Researcher: The target is the ethyl tert-butyl ether degradation protein EthD from Helotiales: MASQEIVVTLLYPATEKFDMNYYLTSHMATVEKQFTPTGLTKWQVVKAAPDTGYSTVCHLWFKSKEAADECFASAGNIMADIPNYTDVKPVTIGGQVVGGN

The starting antibody Fv, numbered sequentially along each chain, is: VH: QVQLQQSGPEDVKPGASVKISCKASGYSITSSHYTWNWVKQSPGKGLEWLAHIMSYGVTTYNPSLKSRATLTVDKSSSTVYLELRSLTSEDSSVYYCARADNYKLQDGLEYWGQGTTVTVSS VL: DIVMTQTPSSLPVSLGDQASISCRSSQSLHKWSPFVDLEWYLQKPGQSPKLLIYKVSTRFSGVPDRFSGSGSGTDFTLKISRVEAEDLGIYYCFQSSNRPYTFGAGTKLELK

The predicted pose of the binder on its target:
């Protein structure tokens, strides 16, 4: 059967204000603790290359779309934390994993 | 005071191209948290989002444009352009530019130009 | 494409009335995103649209508190607690959660 696994990618537009240490040690720690029981399976944060128009990219893997929807429905505290590390709203892209190794 | 000043009305024939300008004043358009949007309004069809461009040139287009559009930014003049090619009568509309600003998680199309009327007639 | 269905298409009111405008999306606006990017715009005759509400319920700067937005999932509502003459015009909902971004067809708020 095809994988039910999905990825949501958050792309933060370039900004002078992105506190990477806070993001990795506080924000993502909260995301991991809160979302893992419901179906987050992996996260990865990338410091984007210069001149891409983005500063930070976050990939979130979920076991299914239903798991991701459940996580996002309860993400009020996580959304409220964004101003503590950046002043921009990320662009989000999501989809089903259709290949990989 | 952000002001978006668009170029004047265009009367063109089918098959032609137009390039509509949208000049920003009161801000630099190079800030990474702005997106510059274009919206079409035709009688009886309401509002249609066409495309946006970010300050670093990343663009997204509505598929309804069928690859006939190009957005560009001229940082030196603080001007954003929409080029529409291969025009038909269906392209006769008012075209608005509008700016969104993701700063402090504010979004939405906060400031709009006055609109540019494009008339395509044979 | 996400279809945004507004009801009613025309809403006759008297000044001082409460008004309520519905916007329903063909899909959840939470799809693939923790953000719900649902906005309301007012367009008065001869003018460009103006932003009223973003993120479902947040009033844009300078918008009176008689305007309120609410909703989740697929169902969204704009309310005006006491309609004033300056509130007359066409109201549009707009989603910018999924590309292409889409507007509702509009609701004309007009005097009886």

Modeller: All structures and outcomes here are a model's predictions about the interface, not laboratory measurements.

Researcher: What does VL F35->L do?

Modeller: The calculation disfavors it. In the starting design, this CDR-L1 phenylalanine lies against target M79, I82, K89 and P90. The leucine variant has no reliable pose, so its contacts are unknown. Leucine is hydrophobic too, which suggests the patch needs the ring's size or flat shape. F35 stays.

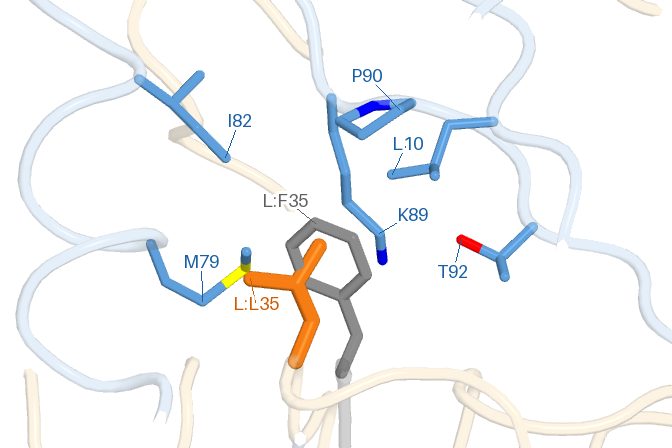
VL F35->L near target M79, I82, K89 and P90, with the old side chain gray, the new one orange and target residues blue. Each close-up shows one of several predicted models, with close polar atoms joined by dashes; some don't hold up in repeat predictions, and the text doesn't count them.

Researcher: What about VL D37->K + VL R99->L?

Modeller: That pair is predicted to bind worse and is dropped. VL D37 forms a salt bridge with target K89, while VL R99 only grazes target V91 and T92. The model cannot place the variant confidently. Setting one lysine opposite another plausibly turns attraction into repulsion, though the leucine may contribute too.

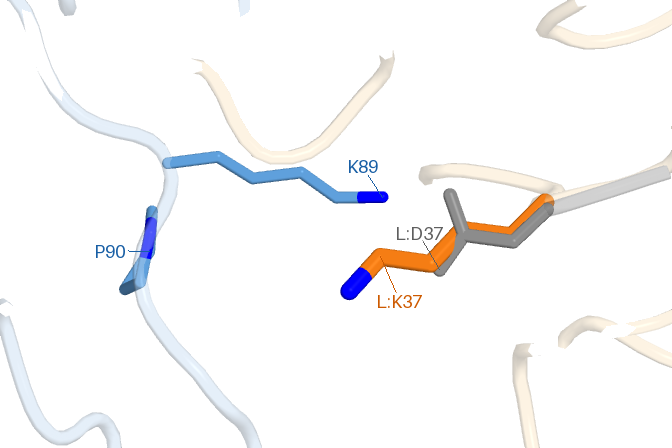
VL D37->K near target K89 and P90, with the variant laid onto the earlier design's pose.

Researcher: And VH Y56->D + VH D107->Q?

Modeller: A predicted loss, so the starting design stands. VH Y56 in CDR-H2 rests on target A14 and G53, and VH D107 in CDR-H3 makes a second salt bridge to target K89. The pair puts a charge beside small nonpolar residues and removes one beside the lysine. No dependable pose emerges, and the two effects cannot be separated.

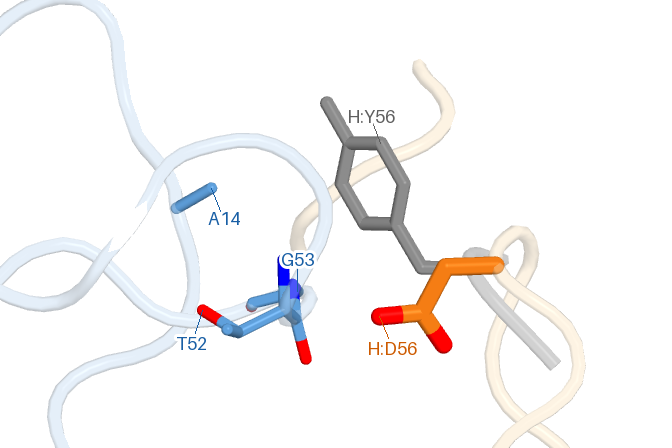
VH Y56->D near target A14, T52 and G53, with the variant laid onto the earlier design's pose.

Researcher: How does VL K31->G + VL P34->T fare?

Modeller: It is less likely to bind, by the model, and is set aside. VL K31 hardly reaches target K65, but VL P34 sits against target F72 and M79. The variant's placement is uncertain. Adding glycine and removing proline could loosen CDR-L1, and threonine brings a hydroxyl to a hydrophobic surface.

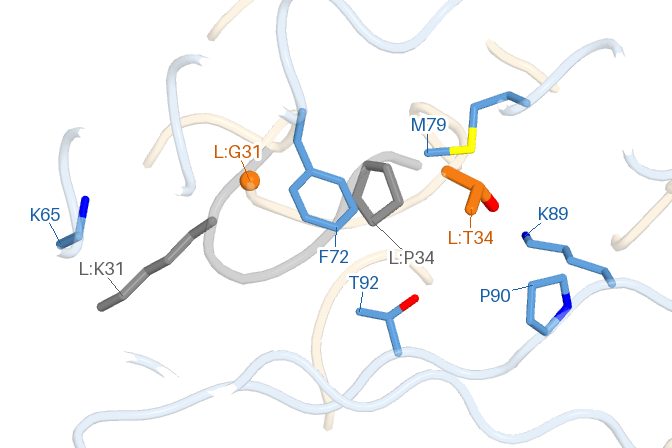
VL P34->T + VL K31->G near target K65, F72 and M79.

Researcher: Take VH M54->L + VL K31->W + VL F35->N.

Modeller: The combination is predicted to be damaging, so none of it is kept. VH M54 originally contacts target P13, and VL K31 skims target K65. There is no trustworthy pose to show new contacts. Replacing the VL F35 ring with a small polar amide is a reasonable suspect, given the leucine result, but it is one of three changes.

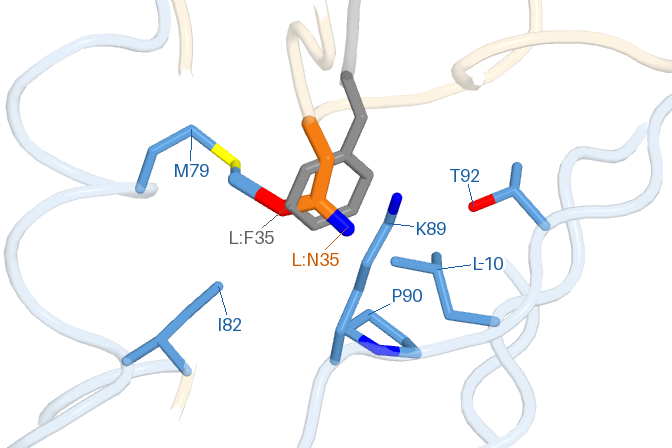
VL F35->N near target M79, I82, K89 and P90.

Researcher: What happens with VH Y56->G + VL K31->E?

Modeller: The calculation favors this pair, and it becomes the working design. VL E31 lies against target K65 and forms a salt bridge, where the old lysine offered a like charge. VH G56 gives up the tyrosine's packing and only brushes target G53. Elsewhere, VL H30 meets target F72, while VH N102 loses its packing on target K89. The charge pairing is an appealing explanation, but glycine may also help by letting CDR-H2 settle differently.

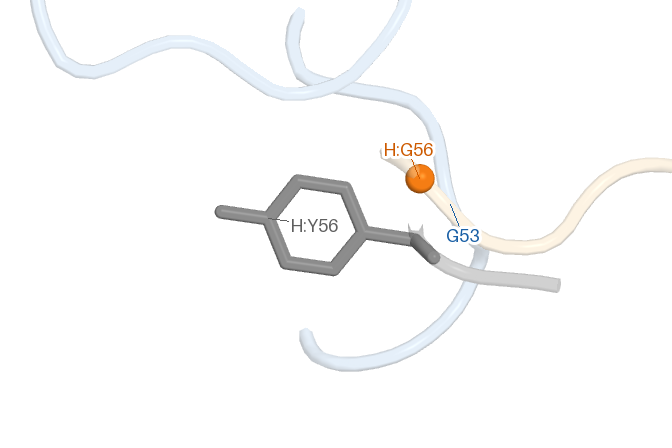
VH Y56->G near target G53, with the old binder laid onto the new pose.

Researcher: What does the model make of VH D107->K + VL R99->G?

Modeller: It predicts worse binding, so the working design is unchanged. VH D107 both packs and pairs its charge with target K89, and VL R99 now rests on target V91. The variant finds no convincing pose. A positive charge facing K89 may again be the trouble, although glycine also removes the side chain that reaches V91.

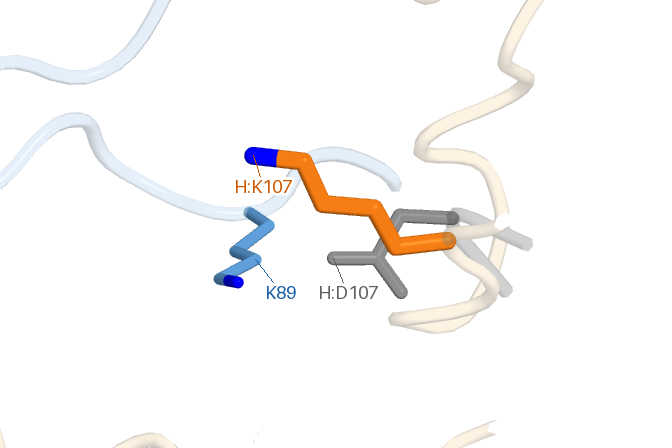
VH D107->K near target K89.

Researcher: And VH N102->Q alone?

Modeller: That is a predicted gain, and it carries forward. The asparagine makes only a glancing contact with target D87, whereas glutamine packs against target V88 and K89. One extra methylene seems to give CDR-H3 the reach it needs. VH S32 also gains a hydrogen bond to target T15, and VH S55 one to the backbone of target A14, while VL H30 leaves target F72.

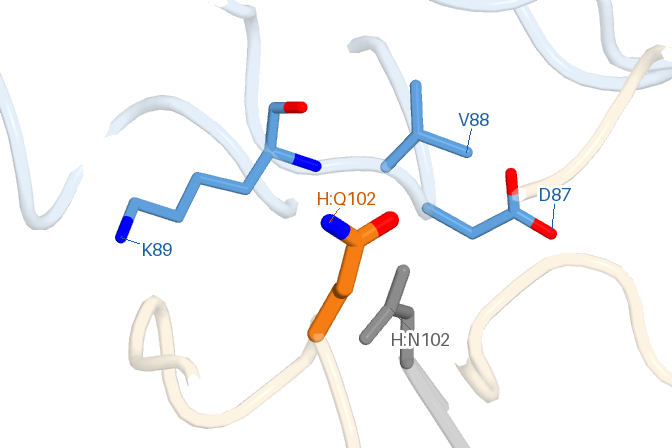
VH N102->Q near target D87, V88 and K89.

Researcher: How about VL P34->E?

Modeller: It is predicted to bind far worse, so proline stays. The proline ring fits against target F72 and M79, and with glutamate the model settles on no pose. This single change shows that the position matters. A carboxylate is probably costly against those hydrophobic side chains, and the loop also loses proline's backbone restraint.

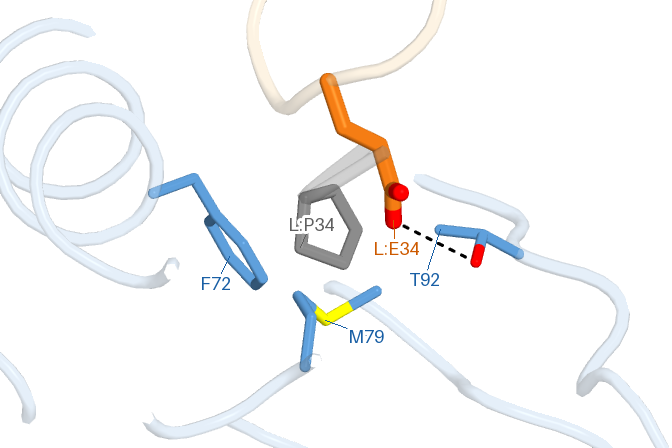
VL P34->E near target F72, M79 and T92.

Researcher: What comes of VH S32->H + VL P34->Y + VL R99->I?

Modeller: A large predicted loss, and all three are discarded. In the working design, VH S32 hydrogen bonds to target T15 and D87, VL P34 contacts target F72 and M79, and VL R99 contacts target V91. The variant cannot be positioned reliably. Histidine and tyrosine may crowd places suited to compact residues, but no one change can be blamed.

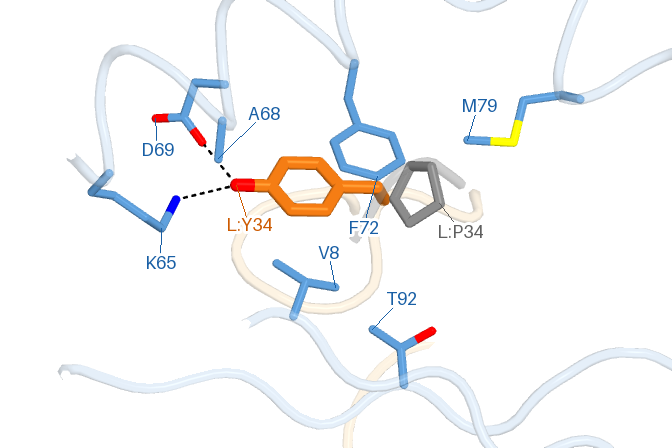
VL P34->Y near target F72, M79 and T92.

Researcher: Consider VH M54->Y + VH V58->L + VL H30->N.

Modeller: This set is more likely to bind, by the model, and becomes the working design. VH L58 keeps valine's contacts with target G53 and Y54 and adds target P13, as might suit a longer hydrophobic side chain. VH Y54 retains methionine's contact with P13 but loses target V91. VL N30 has no steady contact, where histidine had come to rest on target A73.

Nearby, VL S33 gains target T92, and VL E31 trades packing on target K65 for a backbone hydrogen bond. VH S55 loses its bond to target A14, and VH Q102 its packing on target K89. With such mixed shifts, the credit belongs to the set.

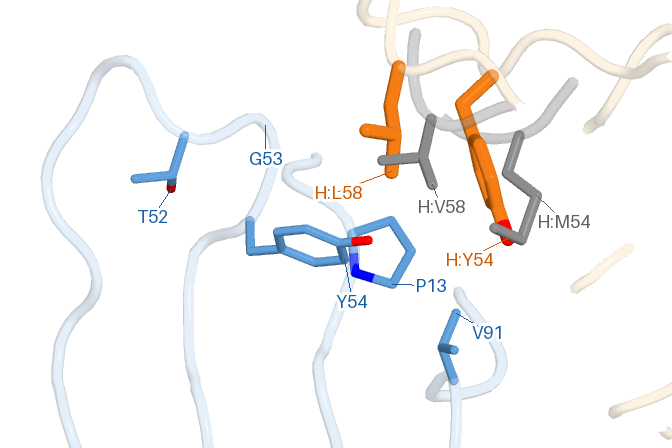
VH V58->L + VH M54->Y near target P13, G53, Y54 and V91.

Researcher: What about VL V56->A?

Modeller: It is predicted to be tolerated, with about the same result, so the working design keeps valine. Neither residue at this CDR-L2 position holds a contact with the target, which probably explains the indifference. VH Y103 loses its packing on target P83 without evident cost.

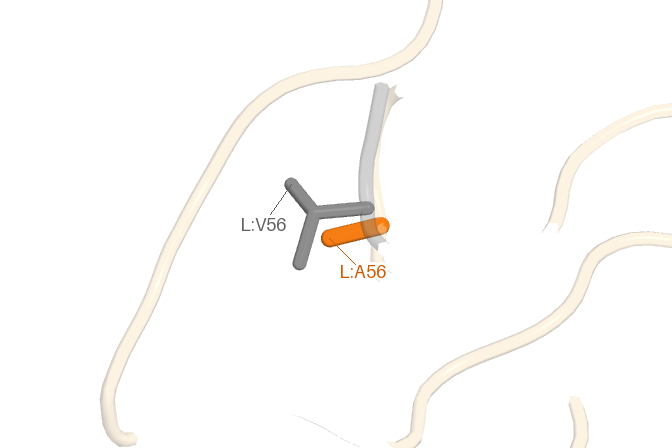
VL V56->A, with no target residue close enough to be drawn.

Researcher: And VH Q106->T + VH D107->Q?

Modeller: The pair is predicted to be advantageous and joins the working design. VH position 106 just brushes target K89 both before and after. VH Q107 gives up the salt bridge and only brushes it too, while VH Q102 regains its packing there. The contacts do not fully explain the gain, though VL D37 still supplies K89 with a negative partner. VH D107->Q was also in the disfavored pair with VH Y56->D, so its effect depends on context or is outweighed by the accompanying change.

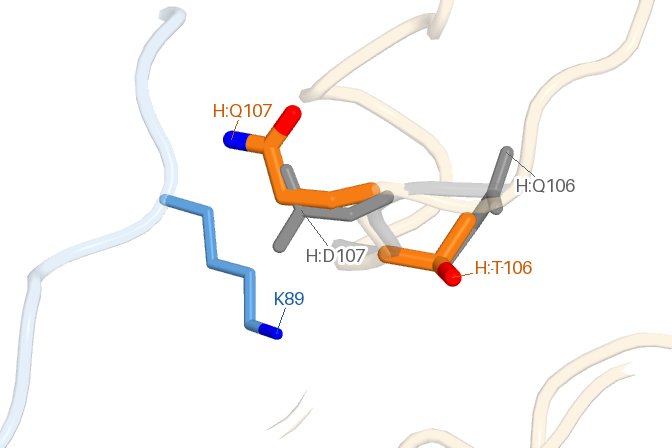
VH D107->Q + VH Q106->T near target K89.

Researcher: What does VH L58->V + VH Q102->N give?

Modeller: Restoring these two starting residues is disfavored by the calculation, so leucine and glutamine remain. VH V58 touches target A14 instead of target P13, G53 and Y54. VH N102 keeps the contact with target V88 and the hydrogen bond to K89's backbone, but no longer packs against K89. VH Y54 picks up V88, and VL R99 loses target V91. Both side chains are a carbon shorter, which suggests that reach matters.

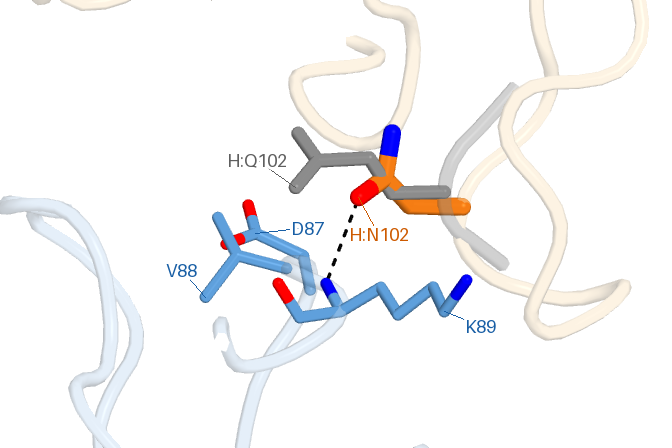
VH Q102->N near target D87, V88 and K89.

Researcher: How does VH L58->F + VH Y103->H + VL S33->G turn out?

Modeller: The model predicts worse binding, and the set is not adopted. VH F58 holds target G53 and Y54 but loses P13, so extra bulk does not appear to improve the fit. VH H103 keeps target D87 but lacks tyrosine's contact with P83. VL G33 only skims target F72 and T92, where serine packed on T92, and VL F35 loses target I82. The loss may be spread over these thinner contacts.

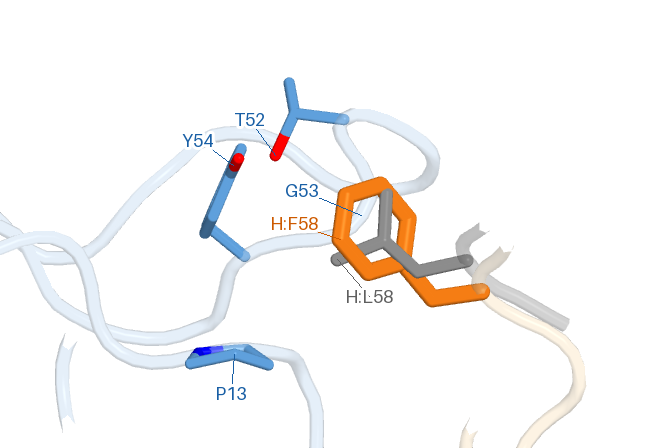
VH L58->F near target P13, T52, G53 and Y54.

Researcher: Which design is best overall, and what does this target want?

Modeller: The best is the working design reached with VH Q106->T + VH D107->Q, which also carries VH Y54, G56, L58 and Q102 and VL N30 and E31. It has a confidently modelled interface and is predicted to bind far better than the start: VH: QVQLQQSGPEDVKPGASVKISCKASGYSITSSHYTWNWVKQSPGKGLEWLAHIYSGGLTTYNPSLKSRATLTVDKSSSTVYLELRSLTSEDSSVYYCARADQYKLTQGLEYWGQGTTVTVSS VL: DIVMTQTPSSLPVSLGDQASISCRSSQSLNEWSPFVDLEWYLQKPGQSPKLLIYKVSTRFSGVPDRFSGSGSGTDFTLKISRVEAEDLGIYYCFQSSNRPYTFGAGTKLELK

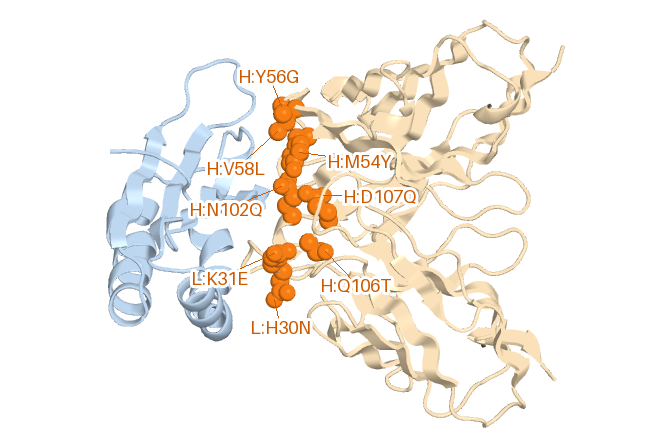
The whole final complex, with the target pale blue, the binder pale orange and side chains that differ from the start as orange spheres.

Modeller: The predictions favor a CDR-L1 that covers the target's hydrophobic surface, with proline at VL 34 against F72 and M79, and phenylalanine at VL 35 against M79, I82, K89 and P90. VL W32 lies on target I6, K65, G94 and G95, though no step tests it. Around target K89, they favor acidic VL D37 and the reach of glutamine at VH 102, while VH 107 can be neutral.

With support only from combined changes, they also favor glutamate at VL 31 near target K65, tyrosine at VH 54 and leucine at VH 58 over target P13, and a small serine at VH 32 and tyrosine at VH 103 beside target D87. They disfavor replacing VL P34, shrinking VL F35 or shortening VH Q102, and both variants that face target K89 with a lysine are predicted to bind worse.